Scientist: A phenylalanine lies on a strand in the middle of this site, with acidic side chains nearby and a helix to one side. The target is an actinomycete protein with a regulator of ribonuclease activity B domain, and the binder is a nanobody.

Target sequence: MGLFKRRPPAPVTGHAGDDATLAQLVRLRVDLTRPRLWEHFLYCADAAGQRFLEARARHAGWDVAAVASGHGIVASRADLPVDASTVPEARTFFESLAAHVDGGEYDGWGAEGD

Starting nanobody: QVQLVESGGGSVQAGGSLRLSCAASGYTRSIKIVGWFRQAPGKEREGVAALLVRVGRTYYADSVKGRFTVSLDNAKNTVYLQMNSLKPEDTALYYCAAAIPHLRPVFSPDYYDYWGQGTQVTVSA

Predicted starting complex, target first:
């Protein structure tokens, strides 16, 4: 440990929910500079919407699992840091996907801690 | 904020069943995960079961797998823990907890922002 190693300030994206989640990770001393597993949650009204979400998320490089009940997906990857650059990019992408399907909703994300 | 209230605890003989309830109120739409934890006297708080609320994914500690089931009633904003085939070692104070972000591993108590006050479960031989 360095003599005056301090916890870095939480990244700021301008999105209140994302900023709160990033702040919690920093408070828990998660190292945001390292790639980690993170998961994004999308919902929709029917199976056709779910198939659309699956295909588009996979094409963009996400691993995809179906939600356990209802319709929707969990999209995950582990090769990116989770920070003020990657989080807004993912939000923009997933909000756009959700807008293309009936009942589409992007419901935020979670990440692996340390 | 979010408030959590557990109920349904009590005393039961080994082999019996109980259903715990965790009623949530406040800004509950942002909650991603609800976890059940328990703490026996002299032991650390341990995770028992968790539900990723809208996804529907469930998690169970090995010691309760096959005996306990976590579920959600959306209309009541209530998460249940159905506990079957209870054993004396299940005796503990049971807490529900909730988090806005889903962080892994899911049984780390530090990841949960909201906690109930607990409900006692006592299982006699």

Colleague: That is the target's F41, numbering straight along each chain rather than by an antibody scheme. The nanobody's CDR2 meets the strands around it, while CDR3 also reaches the helix carrying Q24 and L28. Every structure and outcome here is computed, with no experiment behind it.

Scientist: Each step alters the working design, initially that starting nanobody. The binder's R29 forms a salt bridge with the target's E105, R54 bridges to E105 and D107 while lying against Y43, and R57 pairs with E39. Do R29L, R54Q and R57Y make it stickier?

Colleague: No, it is predicted to be far less sticky, with no reliable docking arrangement. Removing three positive charges opposite an acidic surface probably explains that, though I can't divide the blame.

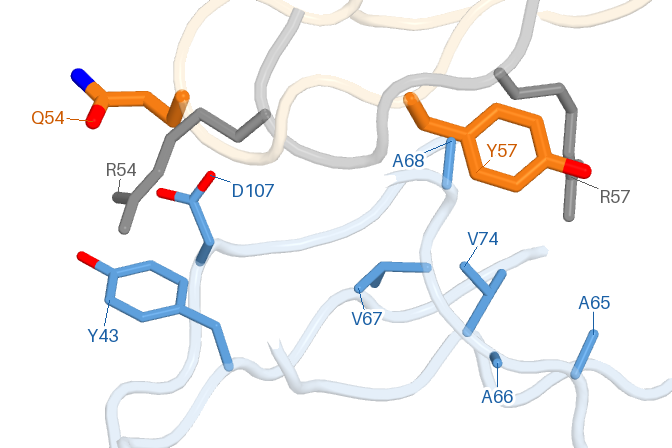
R57Y and R54Q near the target's Y43, V74 and D107, with old side chains gray, new ones orange and target residues blue. Throughout, dashed lines are the polar contacts of just the one model drawn; the text follows the consensus of the predictions, so the two can differ.

Scientist: The binder's V55 nestles against the target's F41, V67 and V74, with backbone hydrogen bonds to A68 and S69. P105, in CDR3, has no lasting contact. Is V55I with P105S harmful or helpful?

Colleague: Harmful, the prediction suggests. The complex becomes too uncertain to read. Isoleucine adds bulk and serine frees the backbone, but the contacts don't reveal a cause.

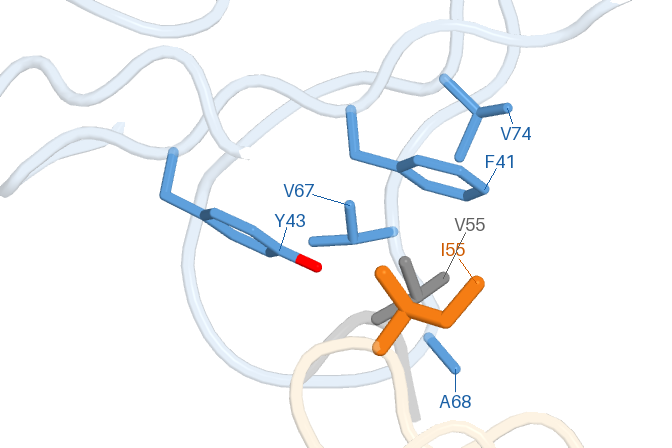
V55I beside the target's F41, V67 and V74.

Scientist: Suppose R54L, H102V and Y111F were introduced. Besides R54's salt bridges, that involves H102, which touches the target's F41 and hydrogen-bonds to E39 and the A111 backbone, and Y111, which rests on its L28. What would happen?

Colleague: Predicted binding would weaken, and no convincing pose emerges. Each swap removes a polar group, which may suit these acidic strands poorly.

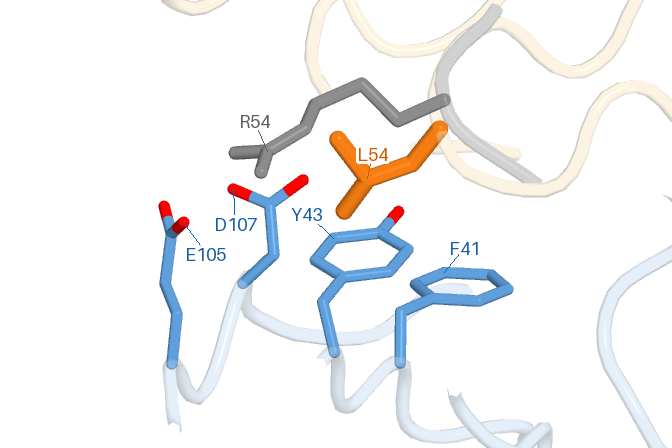
R54L near the target's Y43, E105 and D107, with the variant laid onto the earlier pose.

Scientist: Do V55I and R57L make it stickier? Valine occupies the target's F41 patch, and arginine pairs with its E39.

Colleague: No, less sticky in the model, which can't place the binder with confidence. Leucine cannot form a salt bridge, making R57L a suspect, though V55I has now appeared in two losing combinations.

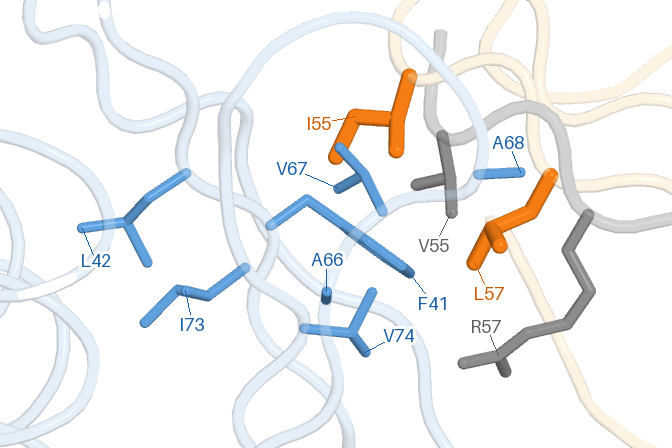
V55I and R57L near the target's F41, V67 and V74.

Scientist: Is V55I with I100V and P101L harmful or helpful? Valine still sits on that patch. In CDR3, I100 has no steady partner, and P101 leans on the target's T21.

Colleague: Helpful, by the prediction, so this becomes the working design. I55 keeps the backbone bonds and touches the target's F41, V67 and now Y43 instead of V74. L101 meets Q24, V100 stays out of contact, and the binder's R104 settles against the target's A111. The binder loses R54's bridge to D107, K32's close packing there and H102's bond to E39. Added hydrophobic contact may outweigh those losses, and isoleucine evidently can fit at 55.

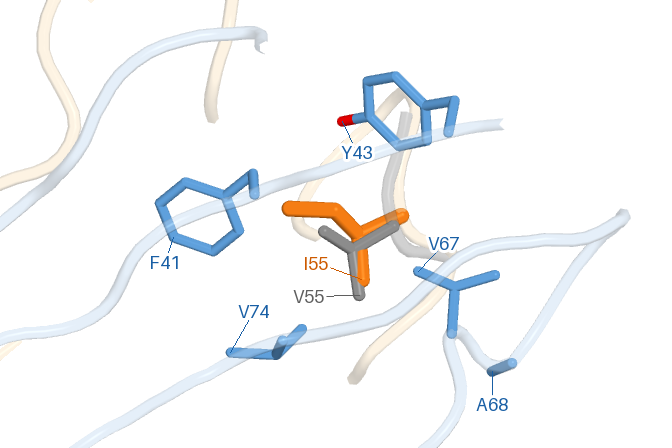
V55I among the target's F41, Y43 and V67.

Scientist: The binder's R54 now engages the target's Y43 and E105, while R57 engages E39 and V74. Suppose we introduced R54D and R57Y?

Colleague: Binding is expected to weaken greatly, and the pose becomes unreliable. Both salt bridges become impossible, and the aspartate would probably be repelled by the target's E105 and D107.

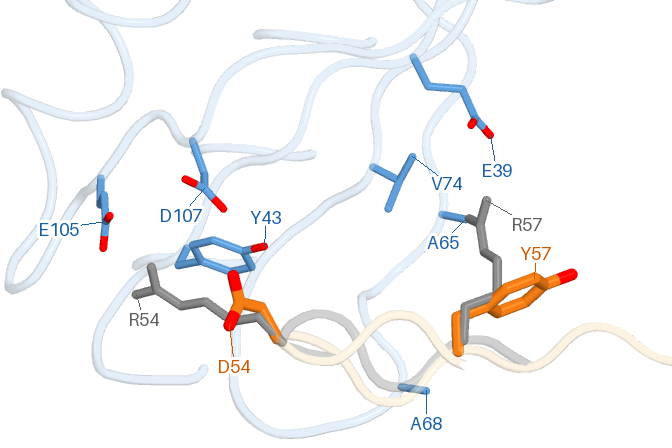
R54D and R57Y near the target's E39, Y43 and E105, with the variant laid onto the earlier pose.

Scientist: The binder's L103 lies against Q24 and L25 on the target's helix, and P105 grazes its G113. Do L103N and P105S make it stickier?

Colleague: Yes, stickier by prediction, and both carry forward. N103 only brushes the target's Q24 and G110, and S105 still grazes G113. The gains are nearby: L101 reaches the target's A20, while H102 meets W109 and hydrogen-bonds to the D107 backbone. Perhaps losing the leucine and the rigid proline lets CDR3 settle better.

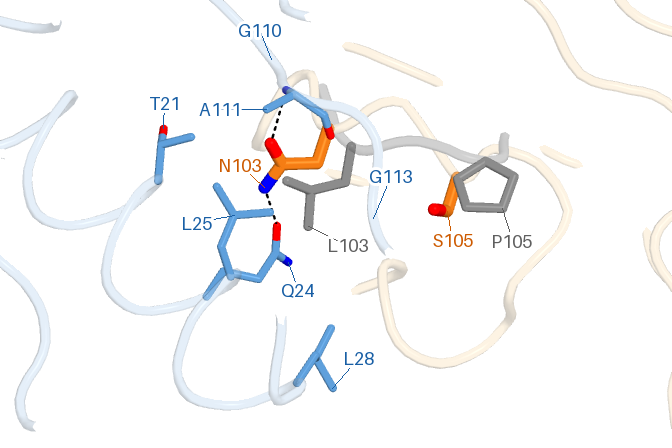
L103N and P105S near the target's Q24, G110 and G113.

Scientist: Are R54K and I55L harmful or helpful? Arginine contacts the target's Y43 and E105, and isoleucine covers F41, Y43 and V67.

Colleague: Harmful, going by the model. L55 keeps isoleucine's contacts and K54 still touches Y43, but the E105 bridge disappears. H102 also leaves the target's W109, although S105 gains a bond to the G113 backbone. Positive charge alone seems insufficient at 54, where arginine's longer reach may matter.

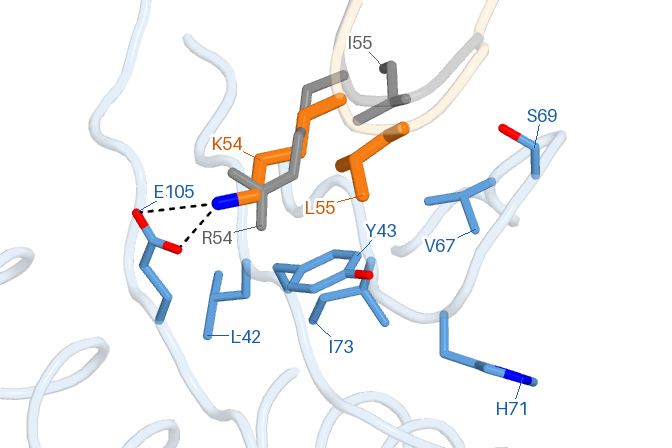
R54K and I55L near the target's Y43, V67 and E105.

Scientist: Suppose R104D and Y111W were introduced. The binder's R104 stretches across the target's L37, E39, A111 and E112, pairing with E39. Its Y111 covers the target's Q24, L25 and L28.

Colleague: Predicted binding would fall sharply. W111 keeps those helix contacts, but D104 loses L37 and E112 and puts a negative charge beside E39. Turning attraction into repulsion is the likelier cause.

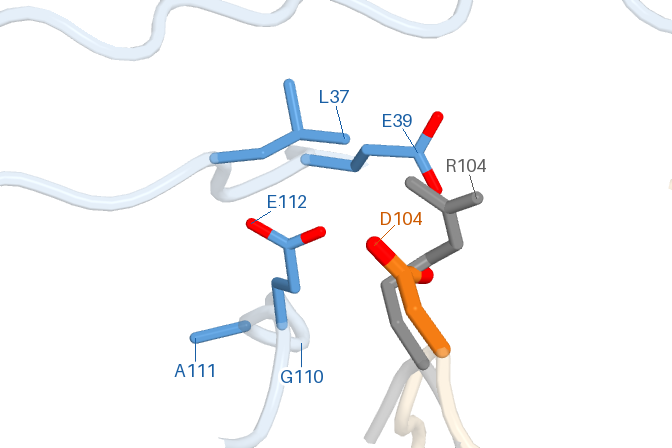
R104D beside the target's L37, E39 and A111.

Scientist: Do L101F and Y111M make it stickier? Leucine touches the target's A20 and Q24, and tyrosine spans Q24, L25 and L28.

Colleague: No, far less sticky in the prediction. F101 keeps the same partners, but M111 retains only L28, and the binder's D110 slips off that residue. A flexible methionine probably covers the helix less well than a broad ring, though the phenylalanine may contribute too.

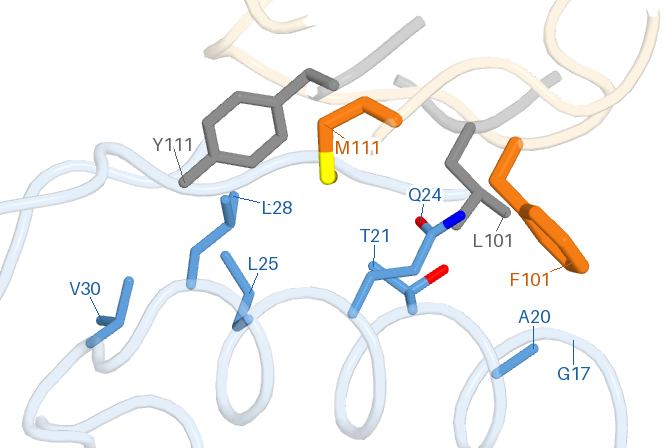
L101F and Y111M along the target's A20, Q24 and L28.

Scientist: The binder's N103 skims the target's Q24 and G110, and its F107 has no stable contact. Are N103T and F107L harmful or helpful?

Colleague: Helpful, the model indicates, so both join the working design. T103 lightly touches the target's G110 and A111, L107 remains out of contact, and S105 gains a hydrogen bond to the target's G113 backbone. The direct contacts explain little, so the benefit may come from the shape of CDR3.

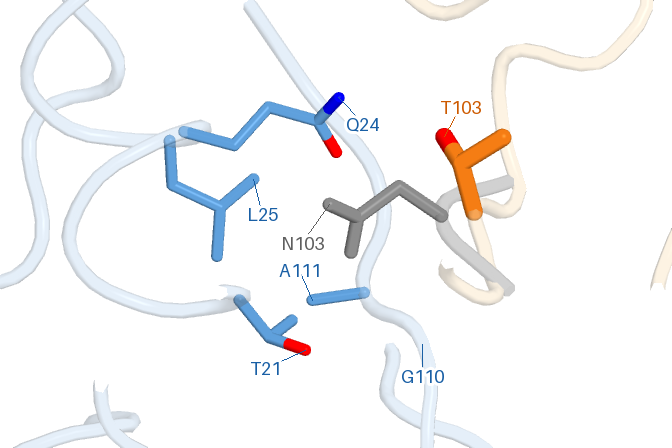
N103T near the target's G110 and A111.

Scientist: The binder's K32, in CDR1, pairs with the target's D107, and R57 pairs with E39 while resting on V74. What would happen with K32R and R57K?

Colleague: Binding would probably weaken, according to the model. R32 keeps its bridge, but K57 loses both partners and merely brushes the target's A68. As at 54, lysine seems unable to stand in for arginine.

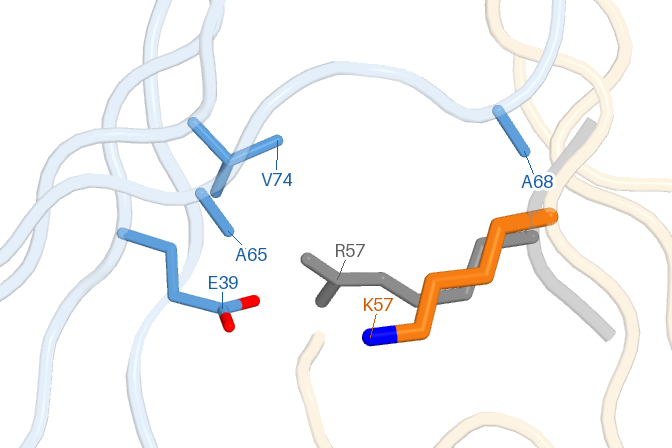
R57K near the target's E39, A68 and V74.

Scientist: Do I55L and L101F make it stickier? I55 touches the target's F41, Y43 and V67, and L101 its A20 and Q24.

Colleague: No, it is computed to be less sticky. L55 loses F41, and F101 gains no partner. H102's bond to the target's D107 backbone goes, as does R104's packing against its A111. The ring may nudge CDR3 out of position, but neither swap is isolated.

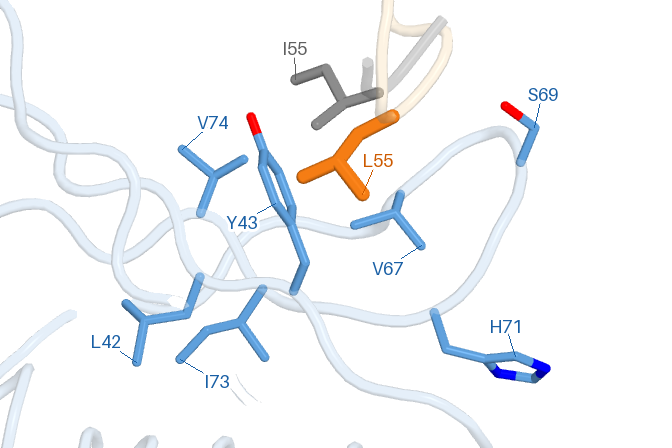
I55L beside the target's Y43 and V67.

Scientist: Are L101W and D110T harmful or helpful? The binder's L101 sits at the target's A20 and Q24, and its D110 touches L28.

Colleague: Very harmful, as predicted here. T110 keeps L28, while W101 spreads over T21, Q24, L25 and L28. Meanwhile, R104 and S105 lose their bonds to the target's backbone, and the binder's Y111 leaves Q24. Tryptophan seems to win helix contact by displacing the rest of the loop.

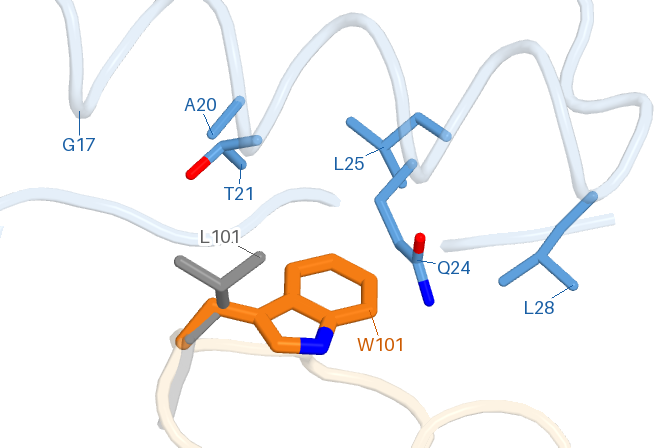
L101W against the target's T21, Q24, L25 and L28.

Scientist: Suppose R57K and L101N were introduced, replacing the binder's contacts with E39 and V74 on the strands and with A20 and Q24 on the helix?

Colleague: Expected binding would weaken. K57 again only grazes the target's A68, and N101 just skims A20, T21 and Q24. Backbone bonds vanish too, from I55 to the target's A68, H102 to its D107 and S105 to its G113. The lost salt bridge and looser helix contact could both contribute.

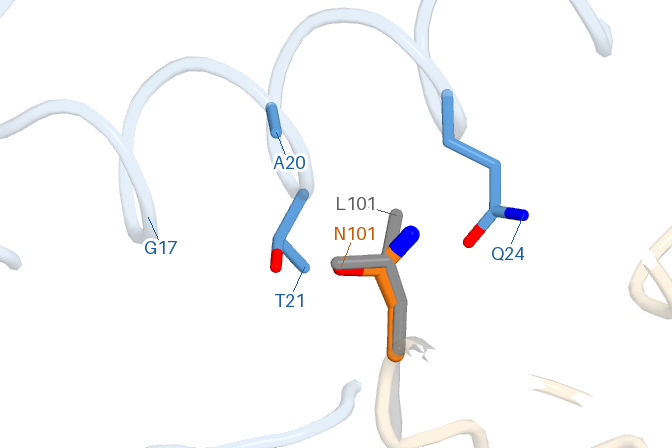
L101N near the target's A20, T21 and Q24.

Scientist: Do I55L, V100L and D110E make it stickier? I55 covers the target's F41 patch, V100 has no regular partner, and D110 touches the target's L28.

Colleague: No, about equally sticky in the model, so the working design stands. L100 stays out of contact and E110 keeps L28. L55 loses F41, and H102 loses its bond to the target's D107 backbone, at little apparent cost. Leucine can therefore be tolerated at 55, which points more toward its companion swaps in the earlier setbacks.

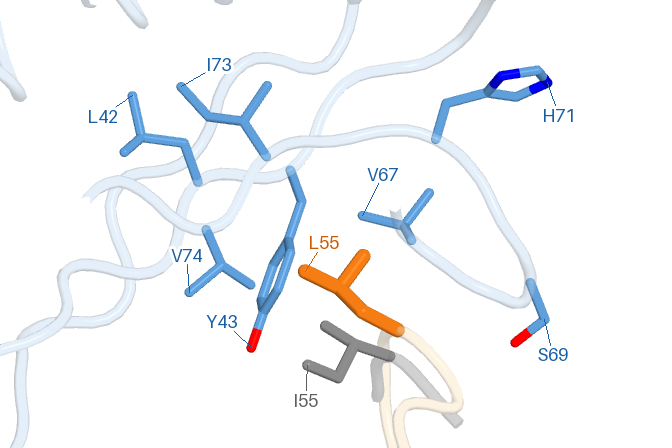
I55L near the target's Y43, V67 and S69.

Scientist: Are L101H and S105Q harmful or helpful? Leucine meets the target's A20 and Q24, and serine bonds to its G113 backbone.

Colleague: Harmful, the computation suggests. H101 trades Q24 for T21, and Q105 merely brushes the target's E112 and G113. K32 packs against the target's D107, but H102 and R104 lose backbone bonds and the binder's Y111 leaves Q24. Glutamine may be too long for serine's bond, and histidine may shift the loop.

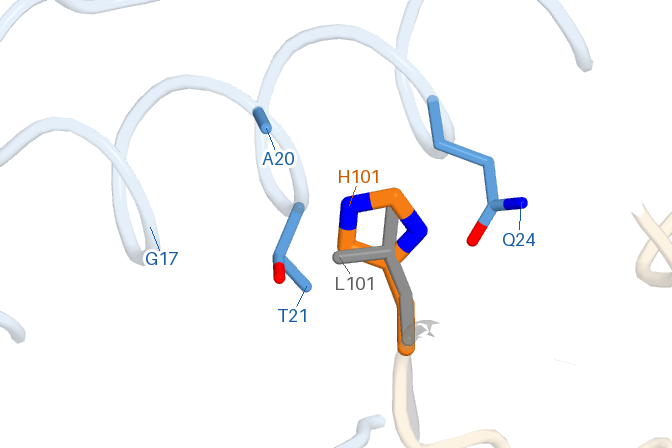
L101H beside the target's A20 and T21.

Scientist: Suppose L101Y, H102L and D110L were introduced. The binder's L101 and D110 touch the helix, and H102 lies against the target's F41 and W109, bonding to both the side chain and backbone of D107.

Colleague: Predicted binding would drop steeply, leaving no trustworthy pose. Leucine cannot reproduce histidine's side-chain hydrogen bonding, and another ring at 101 may add to the trouble.

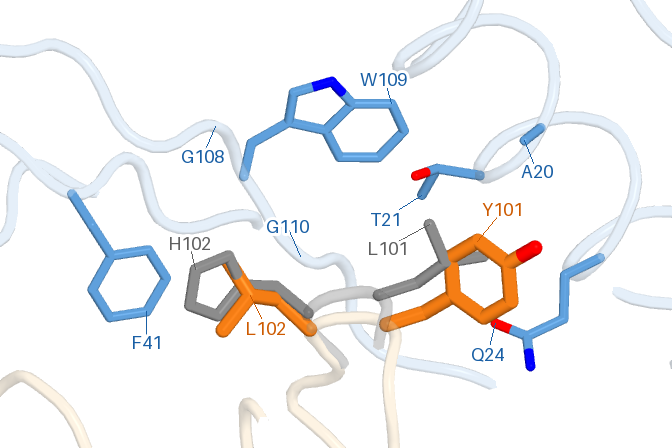
H102L and L101Y near the target's Q24, F41 and W109.

Scientist: Do I55T, Y59F and Y111L make it stickier? I55 covers the target's F41, Y43 and V67, Y59 grazes its E39, and Y111 rests on its Q24 and L28.

Colleague: No, far less sticky by prediction, with no dependable placement. Threonine brings a hydroxyl to a hydrophobic patch, phenylalanine removes one near an acid, and leucine gives up the ring on the helix. Any of these could matter.

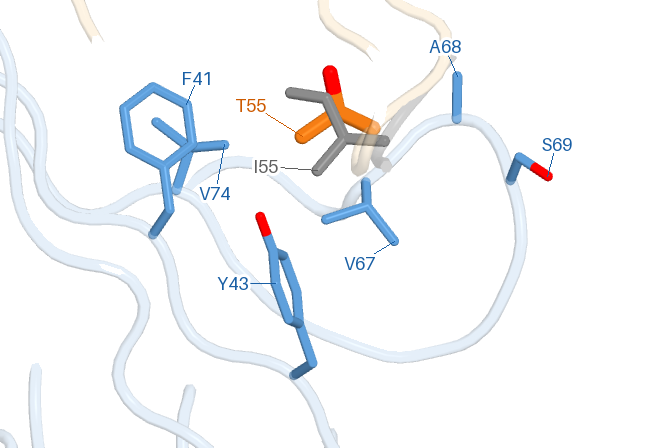
I55T near the target's F41, Y43 and V67, with the variant laid onto the earlier pose.

Scientist: Which design comes out best overall?

Colleague: The one carrying V55I, I100V, P101L, L103T, P105S and F107L. It is predicted to bind far better than the start, with a confidently modelled interface.

Final nanobody: QVQLVESGGGSVQAGGSLRLSCAASGYTRSIKIVGWFRQAPGKEREGVAALLVRIGRTYYADSVKGRFTVSLDNAKNTVYLQMNSLKPEDTALYYCAAAVLHTRSVLSPDYYDYWGQGTQVTVSA

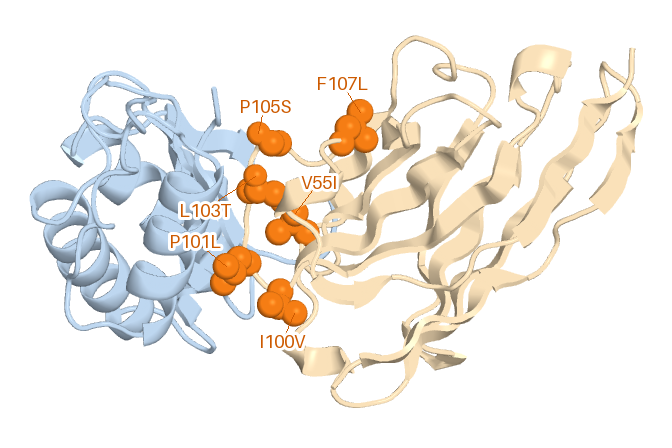
The final complex, with the target pale blue, the binder pale orange and side chains that differ from the start as orange spheres.

Scientist: So what does this target want from a binder?

Colleague: The predictions favor positive charges facing its acids: the binder's K32 at D107, R54 at E105, and R57 and R104 near E39. Between them, they favor aliphatic side chains, with L52 on the target's F41 and I55 across F41, Y43 and V67, its backbone bonded to A68 and S69.

In CDR3, they favor histidine at 102 for combining aromatic contact with hydrogen bonding, leucine at 101 and tyrosine at 111 against the helix, and small polar residues at 103 and 105. They disfavor acids at 54 or 104, replacing arginine at 54 or 57 even with lysine, and rings or asparagine at 101. Since every swap came with others, each single-position preference remains an inference.